# Fitting a minibinder to a YbaK domain

The surface covered by the binder ran from an exposed, largely hydrophobic loop, across a loop of proline, glycine and serine, to strands bearing leucine and phenylalanine among basic side chains. It belonged to a YbaK/aminoacyl-tRNA synthetase-associated domain-containing protein from Alphaproteobacteria.

Target sequence: MPASEKELFALLDQLHITHQTVEHPPLFTVQDGRDWHDKIPGLHCKNLFMKDKKDKIWLIVMPGDKRAHISALERAIGSARLSFGKPELLLEVLGITPGSVTPFALMNDTMSKGGRRCTVVLDSDMMQAPLVNFHPLRNDASTSLPASDLLKFIKALSYDPLIVNCGQWVEEHLRS

Starting binder, with 64 residues and three helices: MSEESKKNEKENLKDALEILKGLKEQGLKHYAYYFYEQNYSQFEVIPEELKELYEELEKYVNEN

The two are predicted to dock like this:
Amino acid sequence: MPASEKELFALLDQLHITHQTVEHPPLFTVQDGRDWHDKIPGLHCKNLFMKDKKDKIWLIVMPGDKRAHISALERAIGSARLSFGKPELLLEVLGITPGSVTPFALMNDTMSKGGRRCTVVLDSDMMQAPLVNFHPLRNDASTSLPASDLLKFIKALSYDPLIVNCGQWVEEHLRS
Amino acid sequence: MSEESKKNEKENLKDALEILKGLKEQGLKHYAYYFYEQNYSQFEVIPEELKELYEELEKYVNEN
């Protein structure tokens, strides 16, 4: 069974991670995003669920206003050629549907022979932010926490994330 | 961007458009918006053969 918001918060509390959750409606349009992103504490982030051609699975967590430079990223993280993970793989590995990707869903990446299926990549600019925010396993809320505590959470789930520059900032300078 | 990188980006865009189209067909607009937000900014150049679908789906997430 996929992890619940209640189970997520219980783990964050067990780890002594201070977190804050803002309720908002489900967002349906680009304008909805513009209306709400400034009301939620912390840096808005995006999550790229990818697979390489050697079947390694990658979760790349980065600022929403950066564009990943995929070929440079492949070299920096040592992956084979990256492509977007298909919806079936996303559901199998992280228990979520497209559009619901969040690093909190790493709770669903069950241990198997050889460890967790995902390899986690964290953007170096994101790691400089005092706060970051992500959906707490539901799309009508956003949970803020220090970037360092995101790393603590991920490490507590038995990952050893890579921290690299994932790309470059685009147009939306109001966030940087 | 090399010709090989452009071909790879085209295939990734095609995959993203198919996912977004599927979400639209299921009436899952808030998931379609979040998928759009996370993935469309990765593409600088839209191949001509995918442009009509790209614009249709972009319009979907920009309208109520």

All structures and changes in binding described here were computed, and none was checked by experiment. Each mutant was made from the running best, initially the starting binder, and compared with it. Residues belong to the binder unless identified as the target's.

## Mutant 1

K29->N + H30->Y altered helix 2, where both original residues lay against target F28 and H30 also met target P26. After these mutations, predicted affinity was far lower. No reliable complex emerged, so neither the contacts nor the mutation responsible could be identified.

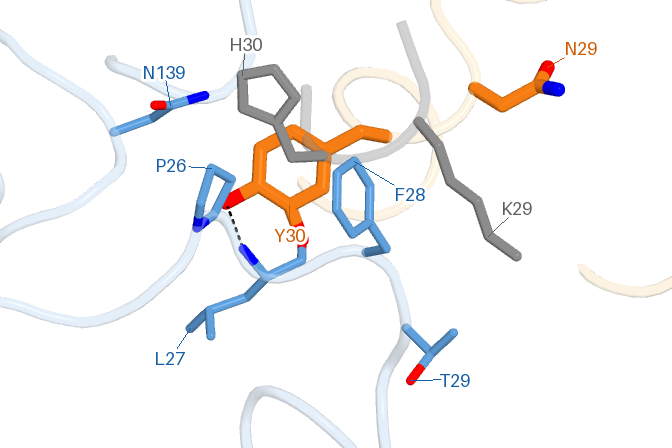
K29->N + H30->Y near target P26 and F28, with old side chains gray, new ones orange and target residues blue. In every panel, a dashed line is a polar contact in that particular model; the text follows the consensus of the predictions, so the two can differ.

## Mutant 2

S5->E + H30->Y + Y33->V changed a helix 1 serine with no steady partner, the histidine on target P26 and F28, and a helix 2 tyrosine covering target L27 through V30. The combination was beneficial for predicted binding and became the running best.

E5 met target S71 and formed a salt bridge with target R75, Y30 added target L27 to the histidine's partners, and V33 kept those of the tyrosine. Charge pairing and broader aromatic packing may both have helped, although their effects were not separated.

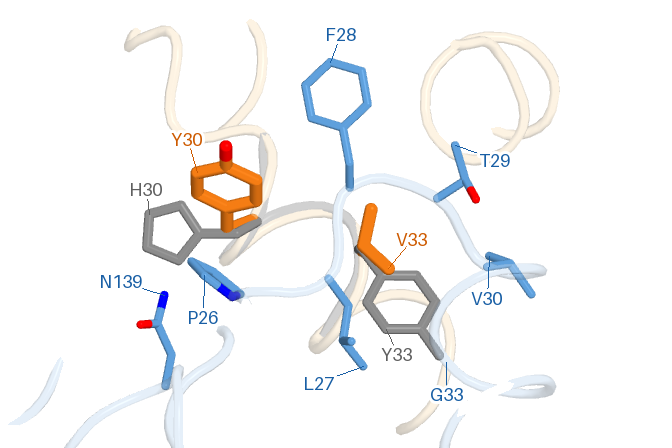
H30->Y + Y33->V along target P26 through V30.

## Mutant 3

D15->Y + V61->T + N62->L removed a helix 1 salt bridge to target K86 and altered helix 3, where V61 held target V30 through packing and a backbone hydrogen bond while N62 only brushed that loop. Against the running best, modelled binding was far weaker. The binder could not be placed with confidence; losing the charge pair was one possible cause.

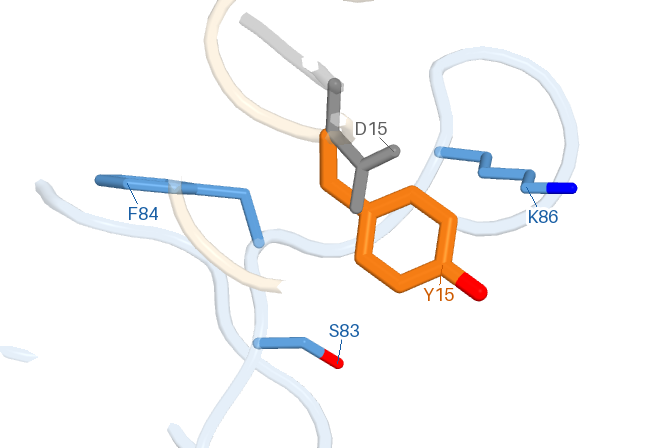
D15->Y near target S83, F84 and K86.

## Mutant 4

Q38->I replaced a helix 2 glutamine resting on target K46 with a branched hydrocarbon side chain. Computed affinity fell sharply. With no dependable model of the complex, the loss in this sequence background went unexplained.

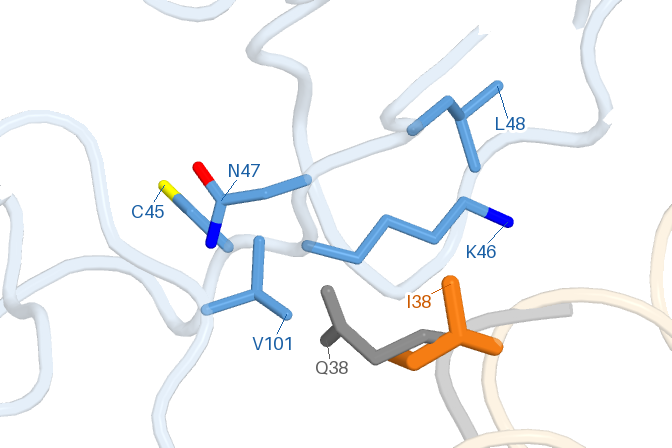
Q38->I beside target K46, N47 and L48.

## Mutant 5

Y34->F removed the hydroxyl from a helix 2 tyrosine lying against target G99, S100 and H135. For predicted binding, this was highly detrimental. No trustworthy arrangement resulted, but since the ring was retained, the hydroxyl probably mattered in this partly polar site.

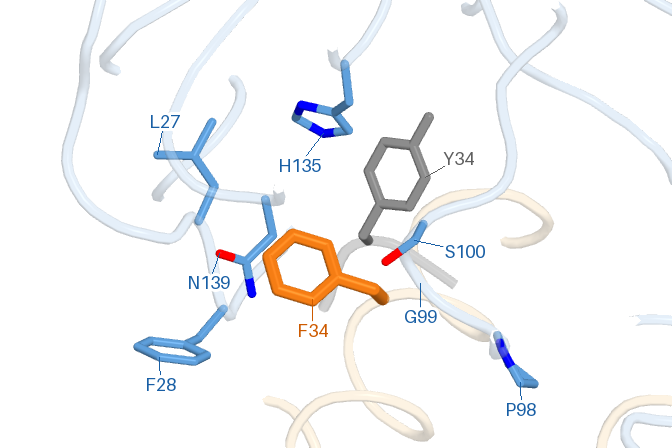
Y34->F among target G99, S100, H135 and N139.

## Mutant 6

N39->I changed a helix 2 asparagine that touched target F84. Predicted binding was stronger than that of the running best, and the mutation was carried forward. I39 met the same ring, suggesting that a nonpolar side chain suited it better than an amide, which is costly to remove from water.

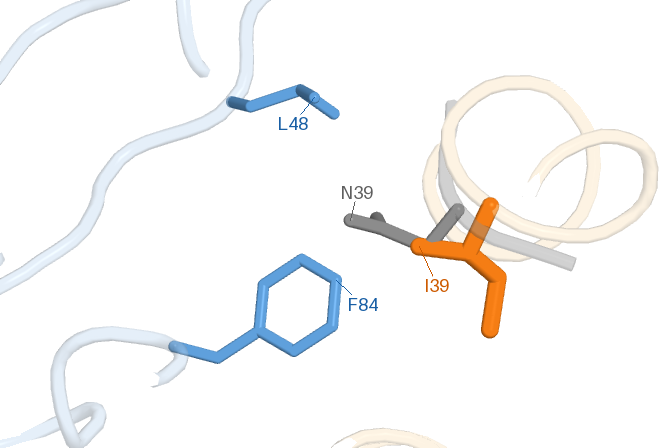
N39->I beside target L48 and F84.

## Mutant 7

F43->H + E44->A altered the loop after helix 2, where F43 contacted target F84 and E44 contacted target R67. Afterward, expected affinity was much lower. Both new residues merely grazed target R67, so the loop had probably given up useful hydrophobic packing, charge attraction or both.

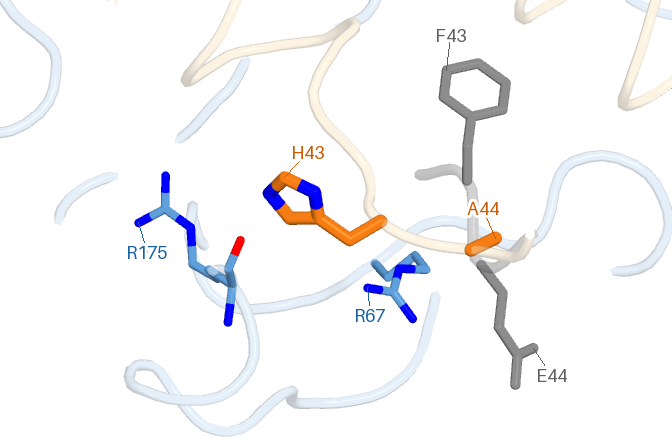
F43->H + E44->A near target R67 and R175, with the old binder superimposed on the new pose.

## Mutant 8

E9->K + E63->R reversed two peripheral charges: E9 in helix 1 skimmed target I70, and E63 in the tail skimmed target F28 and T29. The pair was strongly detrimental to computed binding. K9 had no steady partner and R63 remained marginal. These contacts explained little, though added positive charge may have been unfavorable near a basic surface.

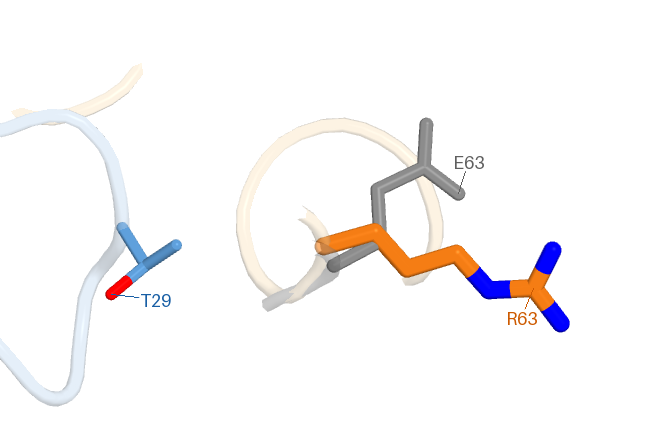
E63->R near target T29.

## Mutant 9

Y31->V shortened a helix 2 residue that covered target T97, G99 and S100. Relative to the running best, predicted binding was much weaker. Valine scarcely reached that loop, and L23 lost contact with target P98, suggesting that the larger ring helped seat the binder.

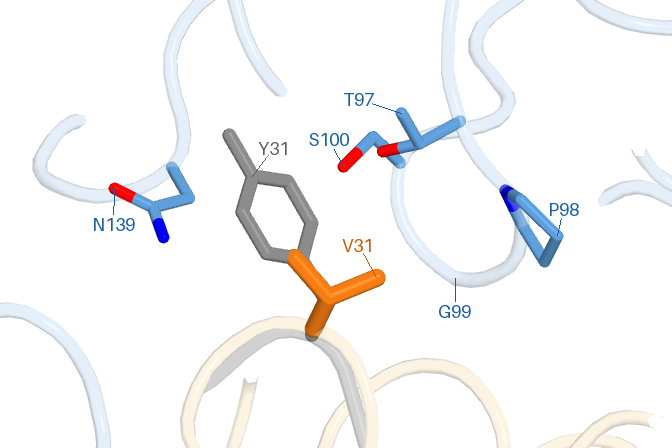
Y31->V facing target T97 through S100.

## Mutant 10

I19->F + Y34->R changed the helix 1 contact with target P87 and P98, together with the tyrosine on target G99, S100 and H135. Modelled affinity dropped steeply, and the binder's position became uncertain. This agreed with a need for tyrosine at position 34, although crowding by F19 could also have contributed.

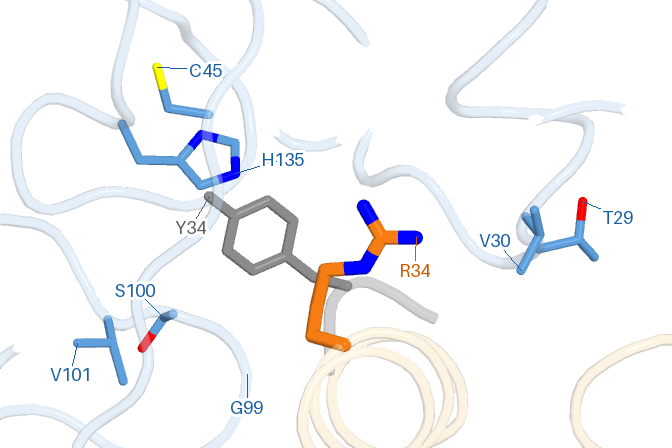
Y34->R near target G99, S100 and H135.

## Mutant 11

E11->W + A16->L + Q38->H replaced residues that, respectively, brushed target R81, sat against target F84, and touched target K46 while hydrogen bonding to the backbone of target N47. The set was very detrimental to predicted binding. No convincing complex was obtained; leucine may have been too large for the alanine's space, but its effect was not isolated.

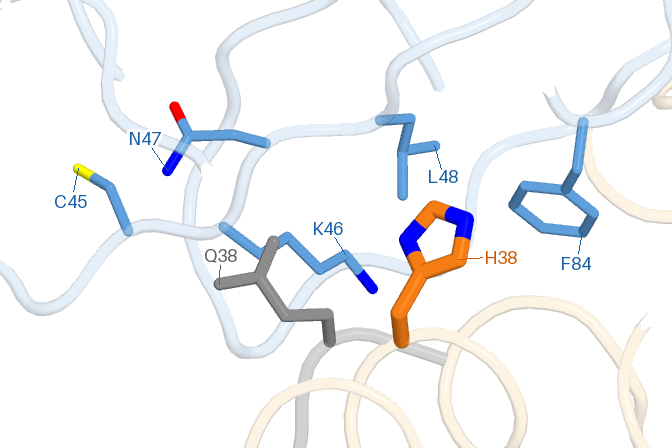
Q38->H near target K46 and N47, with the mutant superimposed on the earlier design's pose.

## Mutant 12

E37->Q neutralized a helix 2 glutamate in light contact with target V30 and H37. Computed binding was about equivalent to that of the running best, which was retained. Q37 only skirted target L27, V30 and G33, so the charge here apparently contributed little.

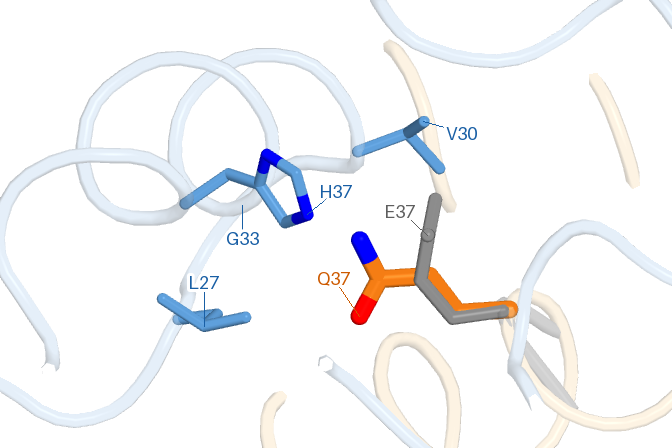
E37->Q near target L27, V30, G33 and H37.

## Mutant 13

Q38->I + Y40->E changed two helix 2 residues: the glutamine engaging target K46 and the backbone of target N47, and a tyrosine against target R175. After these mutations, predicted affinity was far higher, and the mutant became the running best.

E40 formed a salt bridge with target R34, while I38 lightly touched target K46, N47, L48 and F84. Elsewhere, N12 gained a hydrogen bond to the backbone of target L82, and Q42 reached target L48. Q38->I had fared badly in mutant 4, so its effect seemingly depended on E40, the previously added I39, or both.

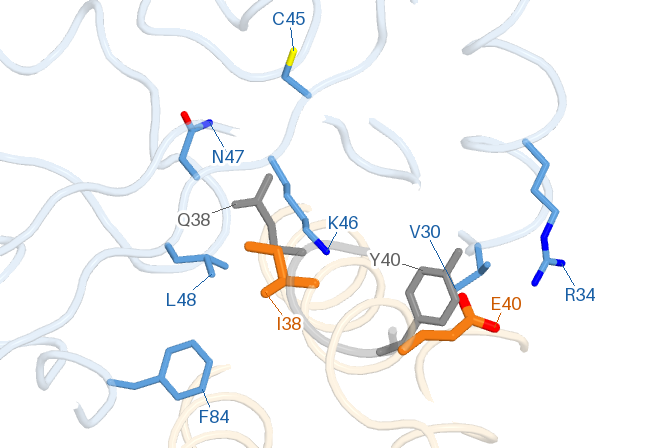
Q38->I + Y40->E near target R34, K46, L48 and F84.

## Mutant 14

E5->Q neutralized the glutamate that hydrogen bonded to target S71 and paired with target R75. For modelled binding, the mutation was essentially neutral, and it was not kept. Q5 preserved the hydrogen bond but lost the salt bridge. Either that bridge was worth little, or a new one between E4 and target R81 compensated.

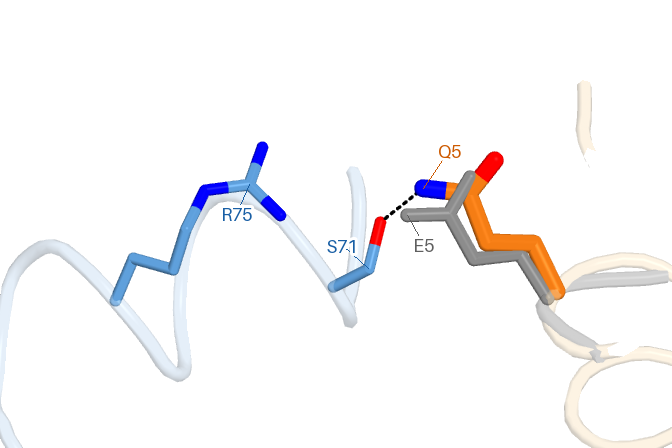
E5->Q beside target S71 and R75.

## Mutant 15

E44->D + V61->L + E63->L changed the salt bridge partner of target R67, the valine bound to target V30, and a tail residue barely reaching target F28 and T29. Predicted binding was weaker than for the running best. D44 kept the bridge and L63 had no stable contact. L61 lost both close packing and the backbone hydrogen bond, a plausible source of the decline.

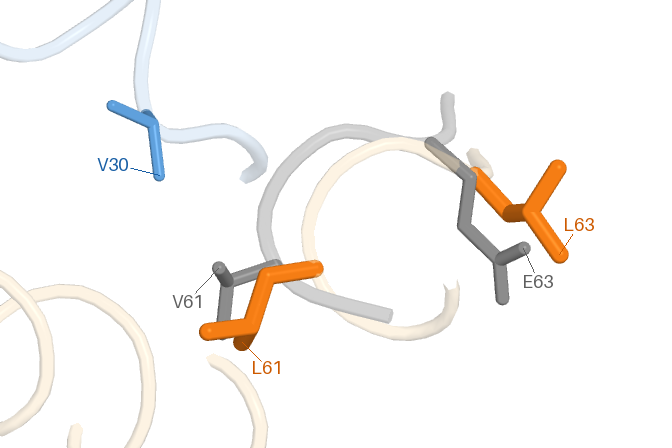
V61->L + E63->L near target V30.

## Mutant 16

K29->L + E37->S + N64->M replaced a lysine hydrogen bonded to the backbone of target F28, along with residues loosely touching target V30 and T29, respectively, among others. Expected affinity became far lower. The binder shifted, with S37 against target T29 and neither L29 nor M64 steadily engaged. Losing the lysine, also replaced in mutant 1, may have loosened this edge.

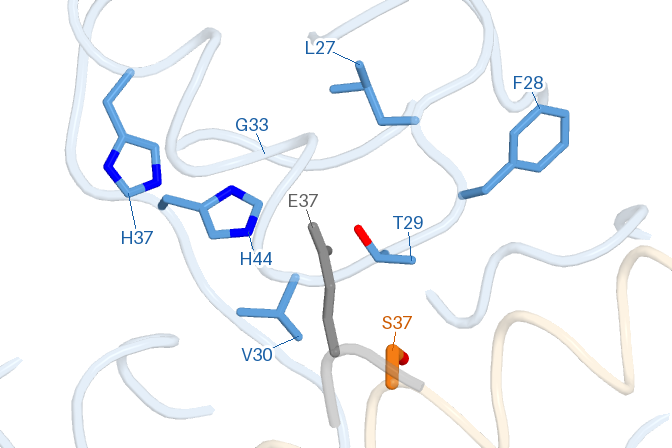
E37->S near target T29, V30 and H37.

## Mutant 17

V33->K + E37->T + V61->W altered the lightly engaged glutamate and both valines that contacted target V30. The combination was severely detrimental to predicted binding. K33 hydrogen bonded to the backbone of target L27 but lost target T29 and V30, T37 had no steady partner, and W61 only grazed the loop. The larger residues probably fitted poorly around target V30.

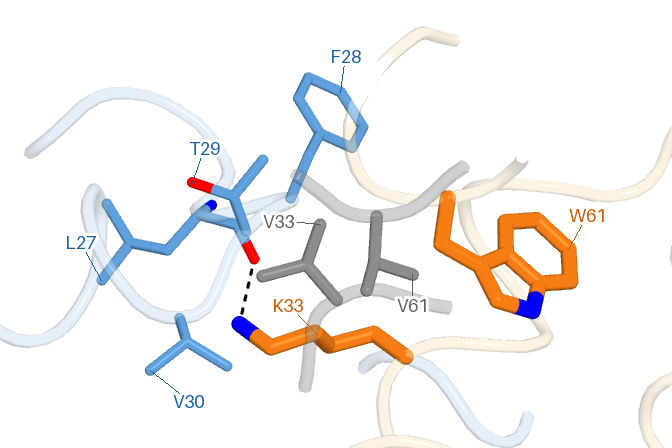
V33->K + V61->W along target L27 through V30.

## Mutant 18

S41->E replaced a helix 2 serine hydrogen bonded to target K46. Compared with the running best, computed binding was weaker. E41 formed a salt bridge with that lysine and touched target G64, but also approached target D65. Repulsion between the acids may have outweighed the new attraction.

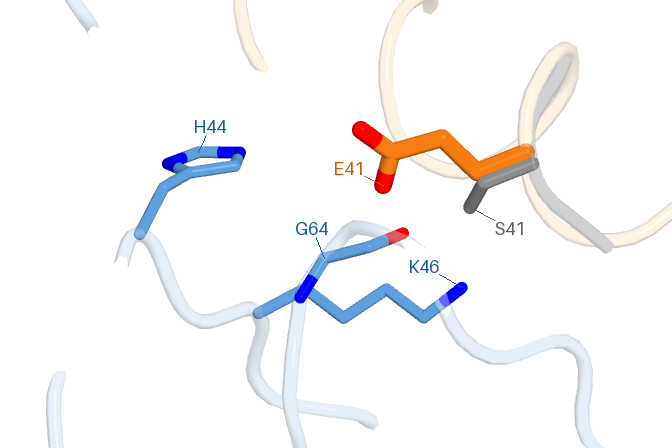
S41->E beside target H44, K46 and G64.

## Mutant 19

L23->M + F43->L changed a helix 1 leucine on target P98 and the loop phenylalanine on target F84. After these mutations, predicted affinity was lower. M23 retained its proline contact, whereas L43 made a backbone hydrogen bond to target R67 and left target F84. As in mutant 7, lost packing between the phenyl rings was a possible cause.

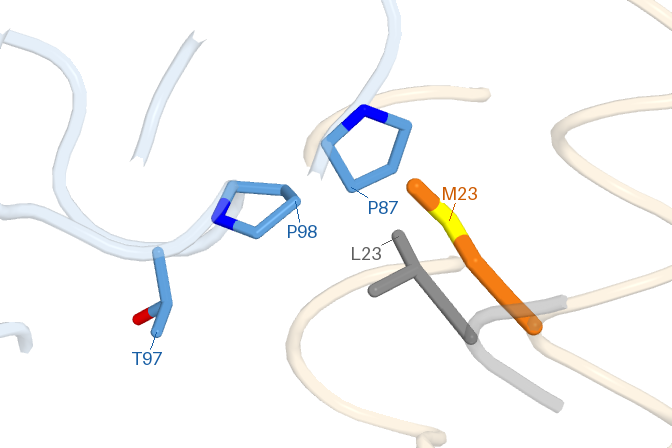
L23->M near target P87, T97 and P98.

## What the predictions favored

The best design overall was mutant 13, which carried S5->E + H30->Y + Y33->V + Q38->I + N39->I + Y40->E. Its complex was modelled confidently, and its predicted binding was far stronger than that of the starting binder.

Final sequence: MSEEEKKNEKENLKDALEILKGLKEQGLKYYAVYFYEIIESQFEVIPEELKELYEELEKYVNEN

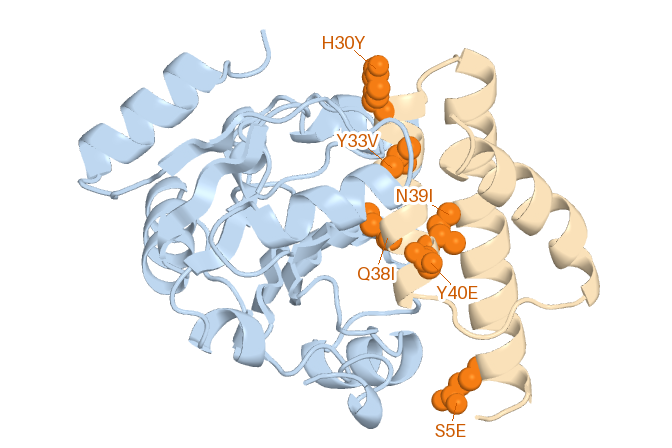
The final complex, with the target pale blue, the binder pale orange and side chains differing from the start as orange spheres.

Helix 2 carried most of the modelled interface. Along target P26 through V30, the predictions favored K29, aromatic Y30 and compact V33, supported by V61 from helix 3. Around target T97 through S100, single mutations gave the clearest guidance: a large ring at position 31 and a tyrosine with its hydroxyl at position 34. I19, L23 and F35 supplied hydrophobic cover for target P98, while target F84 was best served by small A16, nonpolar I39 and aromatic F43.

The basic residues of the target were matched by polar or acidic partners, with S41 and Q42 hydrogen bonding to target K46, E40 pairing with target R34, and E44 with target R67. Charge at positions 5 and 37 appeared dispensable. The predictions argued against glutamate at position 41, beside target D65, and against isoleucine at position 38 without its accompanying mutations. Less certainly, because the mutations came in groups, they also disfavored replacing K29, adding bulk at positions 16 and 61, and introducing positive charge at positions 9 and 63.